# A minibinder against an Oscillospiraceae large polyvalent protein associated domain-containing protein

Target sequence: MILTINEDAYRFKTLSEFKSSMSRGGDVEFKWKGTDYTLSSIWPNEKMKFSIGPCTRVEKDCTVYDTVDELLEYKVGGDRLRDIITQAEIIDRTL

Starting binder: HEPKSYFVMVRRKRENGYRTVAKALFPKEELDFVMSFVRELYGDFVFDEVYETKQGNRVYVYESENYSLELTAN

Here is the predicted structure of the unmutated complex.
């Protein structure tokens, strides 16, 4: 029995897939080095921006970026998001 | 200034985090309708706090047993 289909369905196979998902207003919950992170598209002043931080509900403790390219520079446990997002465990995401 | 629109985000509480279950951007005229719809789907919420983002948006935070709700004024 093949039981890995859920992990493959959520995983970002390429950085381009990640950028596309976020540009469409996606949300991601992922784990890296034992910490859960939440990444949300948000619409302050009707402009889409990207909020990321450890998995908490409080937006004030998150970092907000204007663009996906800037978001990709966010440090996740000392690693850049761009370098790890295709390897991270994706707990849930917009498909 | 008076808000022109709102952004609502509802997240379900999980053992180790939250899962977004709804979000919407809507004009100010729909606020009562949208919030009534949210209460019908997710139950009643209790006001928790209000804060202002770095971008200048006021955010109202509400809580229930199973959900967290953030309402951002634009």
């Amino acid at each position: 029995m093949i039981l890995t289909i859920n992990e493959d369905a959520y995983r970002f196979k390429t950085l381009s897939e990640f950028k596309s998902s976020m540009s469409r207003g996606g949300d991601v919950e992922f784990k890296w080095k034992g910490t859960d992170y939440t990444l949300s598209s948000i619409w302050p002043n009707e402009k889409m921006k990207f909020s990321i931080g450890p998995c908490t509900r409080v937006e004030k403790d998150c970092t907000v970026y204007d663009t996906v390219d800037e978001l990709l520079e966010y440090k996740v446990g000392g690693d850049r998001l761009r370098d790890i997002i295709t390897q991270a465990e994706i707990i849930d995401r917009t498909l | 200034h008076e808000p022109k629109s709102y952004f609502v985000m509802v997240r379900r509480k999980r053992e180790n985090g939250y899962r977004t279950v709804a979000k919407a951007l809507f004009p100010k005229e729909e606020l009562d309708f949208v919030m009534s719809f949210v209460r019908e789907l997710y139950g009643d919420f209790v006001f928790d706090e209000v804060y202002e983002t770095k971008q200048g948006n006021r955010v109202y935070v509400y809580e229930s047993e199973n959900y967290s709700l953030e309402l951002t004024a634009n």

All structures and binding effects here are computed estimates that only experiments could confirm.

## The binder's sheet face

The predicted effect of R11M and E63Y on binding, judged against the starting sequence, was a reduction. Binder Arg11, on strand 1, had hydrogen-bonded to target Ser40, and binder Glu63, on strand 4, had formed a salt bridge with target Arg57. Both charges were removed, and the candidate could not be placed reliably, so neither edit could be singled out.

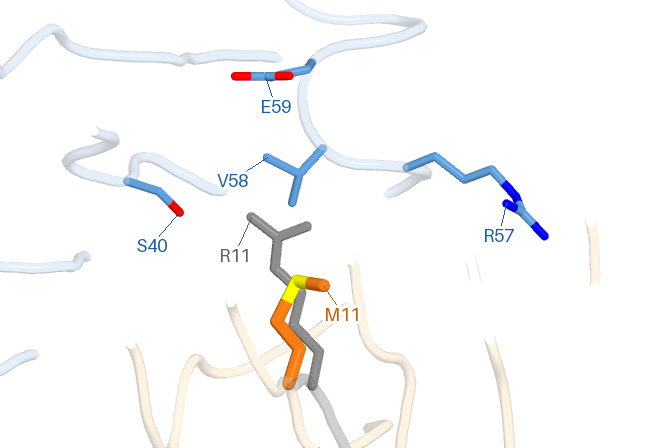
R11M near target Ser40, Arg57, Val58 and Glu59, with the old side chain gray, the new one orange and the target blue. Throughout, dashed lines are the polar contacts of just the one model drawn; some don't hold up in repeat predictions, and the text doesn't count them.

The candidate carrying F7I and R14Q underperformed the parent sequence in predicted binding. Binder Phe7, on strand 1, had rested against target Ile42 and Trp43, while Arg14, in a binder loop, paired with target Glu29. The pose became uncertain, perhaps because isoleucine covers less surface or because glutamine lacks the charge.

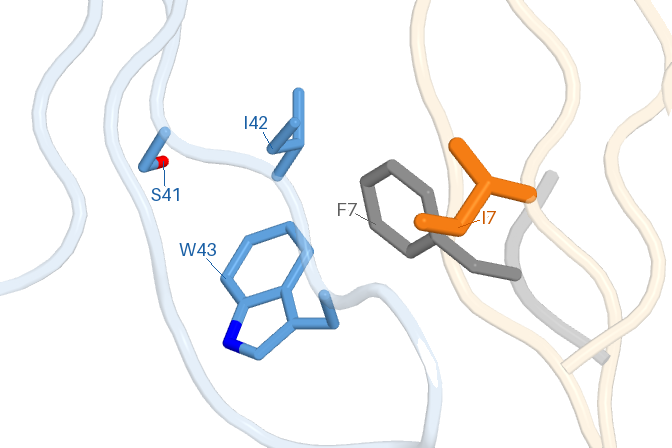
F7I beside target Ser41, Ile42 and Trp43.

Y18F with E49K likely made a much looser binder, and no dependable pose emerged. Binder Tyr18, on strand 2, had lain against target Thr56 and Arg57, and binder Glu49, on strand 3, had paired with target Lys60. Reversing that charge could introduce repulsion, though the tyrosine's hydroxyl went at the same time.

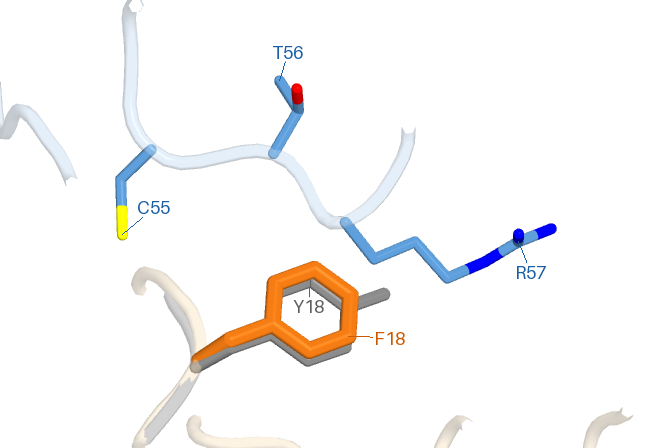
Y18F, overlaid on the earlier pose, near target Cys55, Thr56 and Arg57.

Incorporating T20I and S68H was predicted to boost affinity. On binder strand 2, position 20 traded contact with target Asp27 for Thr38; on strand 5, position 68 traded target Arg57 for Val58. Those methyl-bearing partners plausibly suited the larger side chains.

The neighbours adjusted too. Binder Arg11 left target Ser40 for a salt bridge with Glu59, and binder Tyr18 gained a backbone hydrogen bond to target Cys55 and contact with Val58. Binder Asp48 lost its salt bridge to target Arg57, and binder Tyr51 its hydrogen bond to target Lys60. Both edits entered the parent sequence.

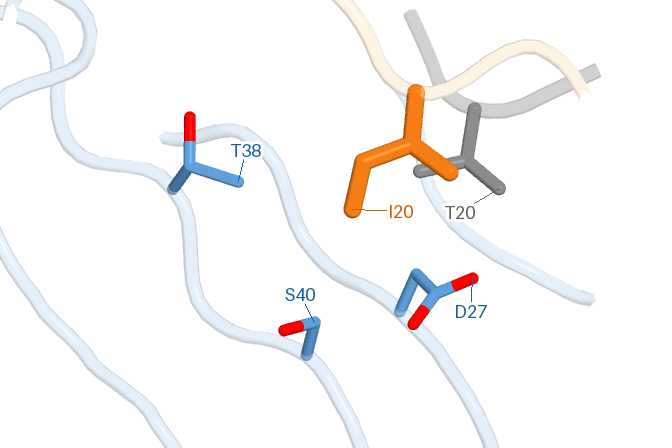
T20I among target Asp27, Thr38 and Ser40.

## Around target Glu46 and the Cys55–Lys60 stretch

The computed effect of Q55I and E70F was a large reduction in binding. Gln55, in a binder loop, had only grazed target Asn45 and Lys49. Binder Glu70, on strand 5, had hydrogen-bonded to the backbone of target Glu59, despite their like charges. Phenylalanine would relieve that repulsion but forfeit the bond. The pose was too uncertain to separate the edits.

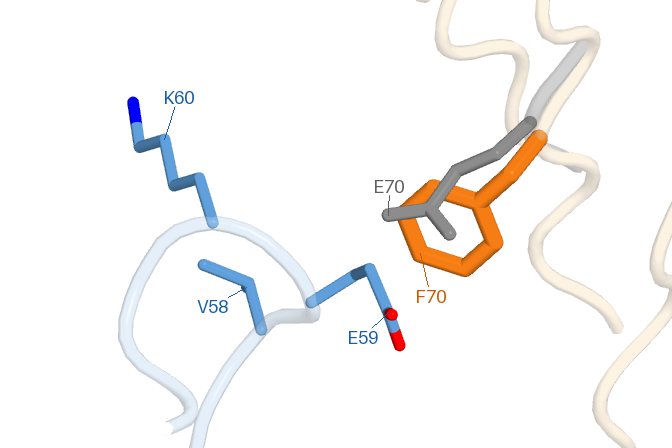
E70F near target Val58, Glu59 and Lys60.

The candidate carrying L25P fell far short of the parent sequence in predicted binding and had no reliable pose. Binder Leu25 had packed against target Trp43 and Glu46 from strand 2. Proline is shorter and lacks the backbone NH used in strand pairing, so it may have disturbed both the packing and the sheet.

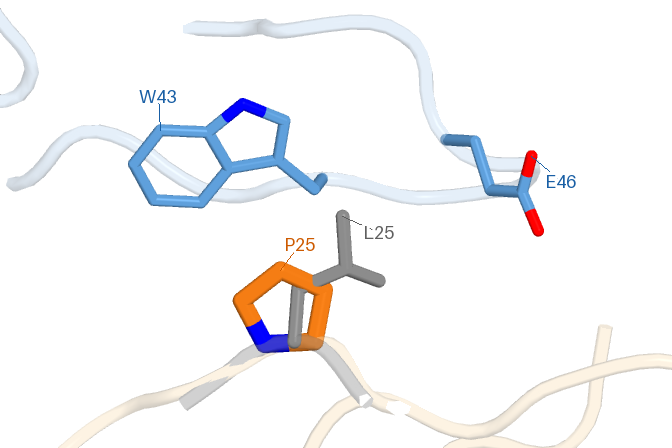
L25P beside target Trp43 and Glu46.

K4G, G17E and Q55M together likely loosened binding greatly, leaving the placement unresolved. Binder Lys4, on strand 1, had formed a salt bridge with target Glu46, which glycine cannot do. In the binder's loops, Gly17 had just brushed target Cys55 and Thr56, and Gln55 was similarly peripheral. Lost charge pairing or added bulk could each have contributed.

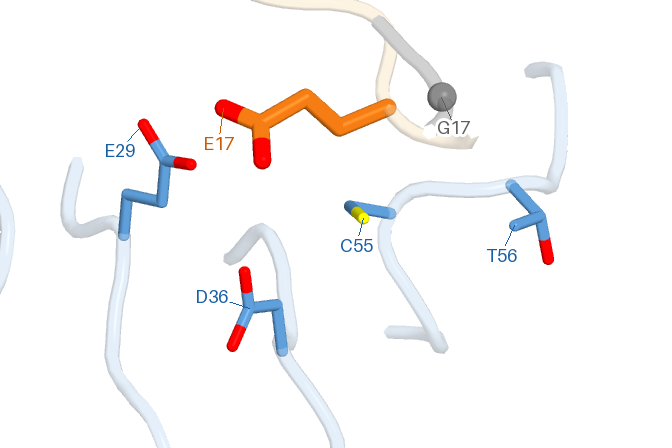
G17E, overlaid on the earlier pose, near target Glu29, Asp36, Cys55 and Thr56.

Incorporating Y18F alone was predicted to reduce affinity. Binder Phe18 kept the backbone bond to target Cys55 and the packing on Thr56, Arg57 and Val58. The hydroxyl apparently mattered, but the contacts did not show why.

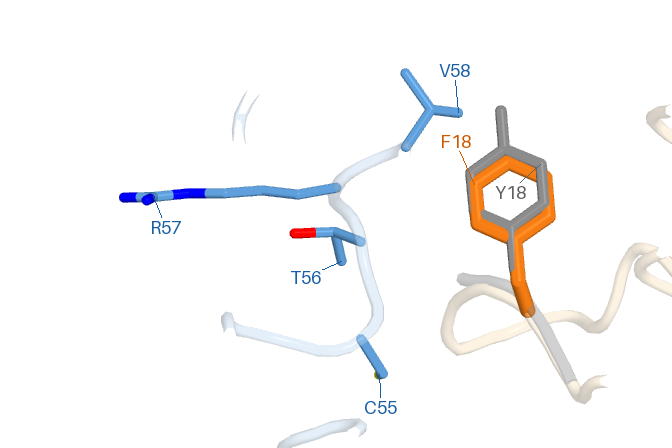
Y18F against target Cys55, Thr56, Arg57 and Val58.

The modelled effect of S5R and Y18R was a steep drop in binding, with no trustworthy pose. Binder Ser5, on strand 1, had hydrogen-bonded to target Glu46, where arginine might have been too long. At binder position 18, a positive charge replaced the ring lying against target Arg57. Either could have been responsible.

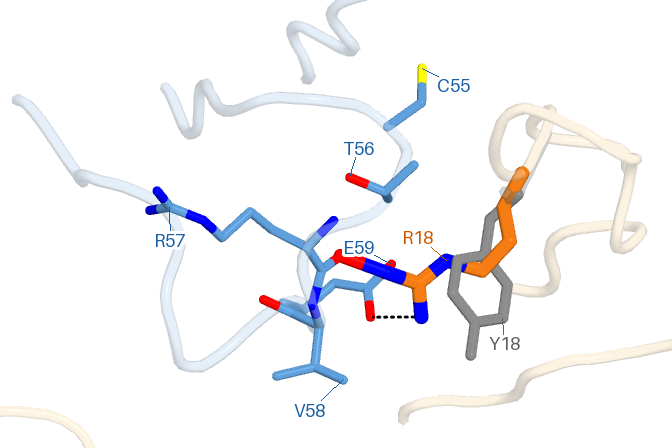
Y18R near the target stretch from Cys55 to Glu59.

The candidate with Y18K, L25I and N74Q greatly underperformed the parent sequence in the prediction and could not be positioned with confidence. Binder position 18 again exchanged its ring for a cation, and position 25 changed shape beside target Trp43. The binder's terminal Asn74 had hydrogen-bonded to the backbone of target Trp43 and Asn45, a geometry that longer glutamine might not reproduce.

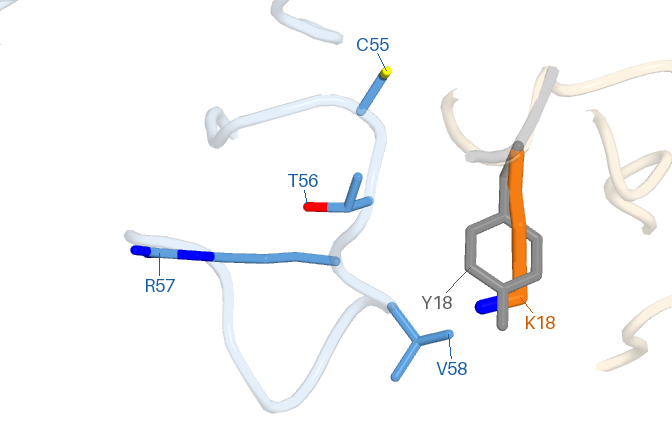
Y18K, overlaid on the earlier pose, near target Cys55 through Val58.

## Behind the interface and around target Pro44

F37L, T53S and R58L together likely made a much tighter binder. These binder positions, on helix 1, strand 3 and strand 4 respectively, had no sustained target contact before or after. Elsewhere, binder Gln55 settled against target Lys49, while binder Lys4 lost its salt bridge to target Glu46 and binder Lys23 its packing on target Trp43. Those shifts hardly explained the gain, which may have come through the binder's own fold. All three edits were carried forward.

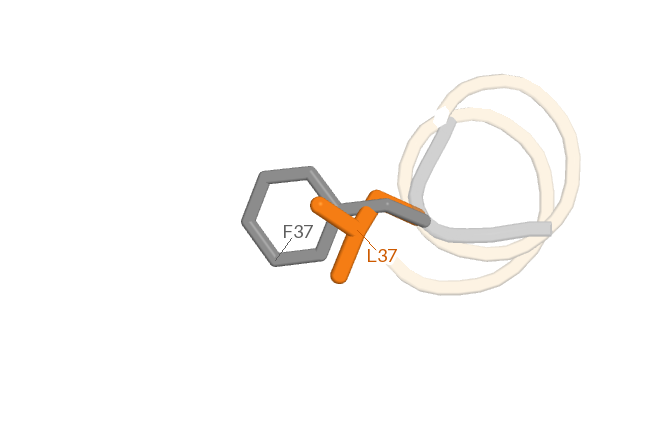
F37L, with no target residue close enough to be drawn.

Incorporating F7L and R11Y was expected to cut affinity sharply. These edits removed the binder's ring against target Ile42 and Trp43 and its salt bridge to target Glu59. No convincing pose remained to show which loss mattered more.

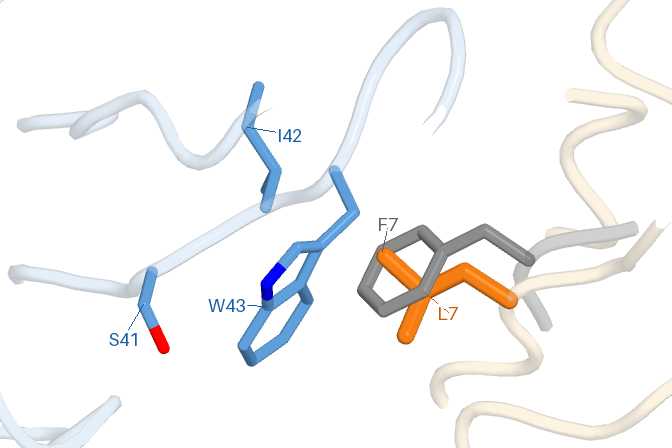
F7L beside target Ser41, Ile42 and Trp43.

The predicted effect of N57P was an improvement. Binder Asn57, on strand 4, had hydrogen-bonded to target Asn45; proline instead packed against both Pro44 and Asn45. Binder Gln55 also reached target Val64, and binder Glu70 packed against target Glu59. A compact, rigid ring probably fitted this target loop and steadied the adjoining binder loop. N57P joined the parent sequence.

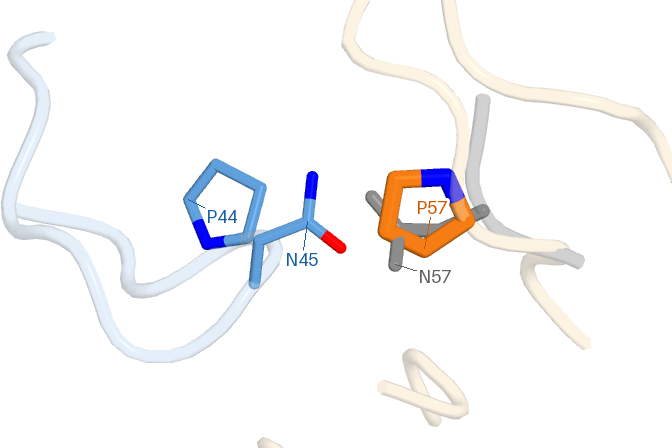
N57P against target Pro44 and Asn45.

The candidate carrying S5Y, F7H and H68F was computed to bind far less well than the parent sequence, and its pose was indeterminate. On the binder, a bulky ring replaced the serine bonded to target Glu46, a more polar ring faced target Ile42 and Trp43, and a nonpolar one replaced the histidine on target Val58. Their separate effects were unknown.

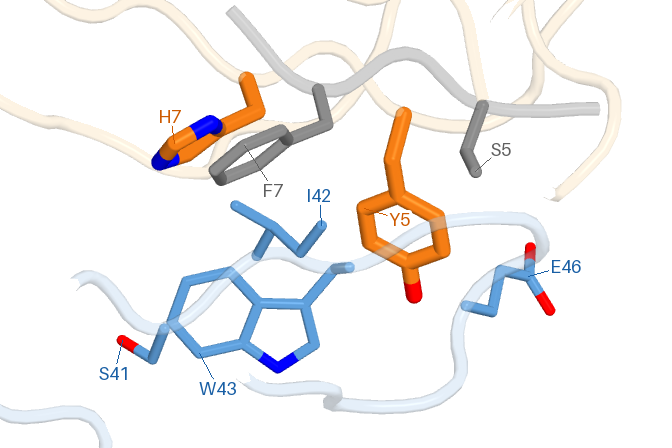
F7H and S5Y near target Ser41, Ile42, Trp43 and Glu46.

## Binder positions 11 and 18

R11K likely made the binder looser than the parent sequence. Binder Lys11 kept the salt bridge to target Glu59 and packed against it. Binder Met9 also gained contact with that glutamate, and binder Ile20 with target Asp27, but binder Glu70 lost its hydrogen bond to the target Glu59 backbone. Charge alone seemed insufficient; arginine's reach may have preserved the local arrangement.

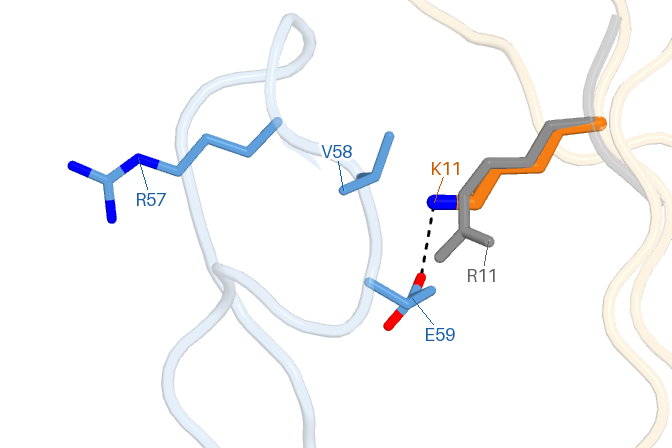
R11K near target Arg57, Val58 and Glu59.

Incorporating Y18T was predicted to reduce affinity greatly. Binder Thr18 only skimmed target Glu29 and Cys55, losing the backbone bond and the packing along Thr56 to Val58. Binder Ile20 slipped from target Thr38 to Asp27. Since threonine fared so poorly and phenylalanine also fell short, the site appeared to prefer the whole tyrosine side chain.

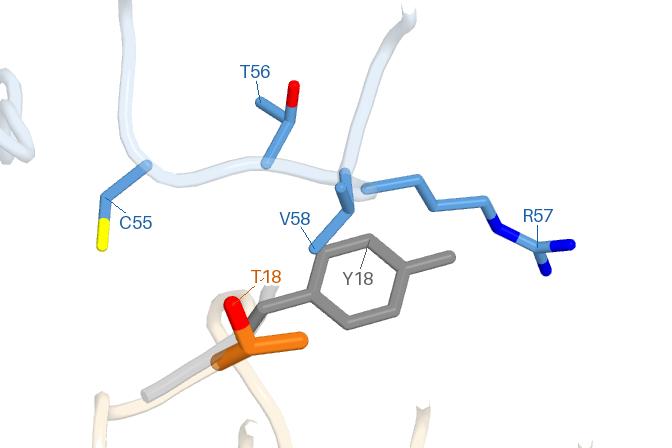
Y18T near target Cys55, Thr56, Arg57 and Val58.

## The assembled interface

The best design carried T20I, F37L, T53S, N57P, R58L and S68H. It had a confidently modelled interface and was predicted to bind far better than the start.

Final binder: HEPKSYFVMVRRKRENGYRIVAKALFPKEELDFVMSLVRELYGDFVFDEVYESKQGPLVYVYESENYHLELTAN

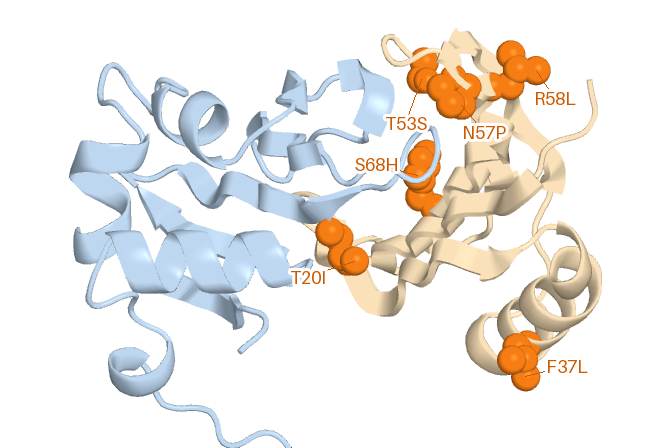
The final complex, with the target pale blue, the binder pale orange and side chains that differ from the start as orange spheres.

The predictions favored binder Tyr18 along target Cys55 to Val58, and a proline at binder position 57 against target Pro44 and Asn45. Binder Phe7 and Leu25 supplied hydrophobic cover for target Trp43. Binder Ile20 and His68 were favored as a pair, on target Thr38 and Val58, and Leu37, Ser53 and Leu58 as a group away from the interface.

Around this packing, the models retained complementary charges: binder Arg11 with target Glu59, Arg14 and Arg19 with target Glu29, Lys23 with target Asp27, and Glu49 with target Lys60. Binder Ser5 hydrogen-bonded to target Glu46, while binder Lys23, Tyr51, Gln55, Glu70 and Asn74 bonded to the target's backbone.

The predictions argued most directly against phenylalanine or threonine at binder position 18, lysine at 11 and proline at 25. Replacing binder Ser5, Phe7, Glu49 or Glu70 also accompanied predicted losses, but only in combination with other edits, so that caution was less certain.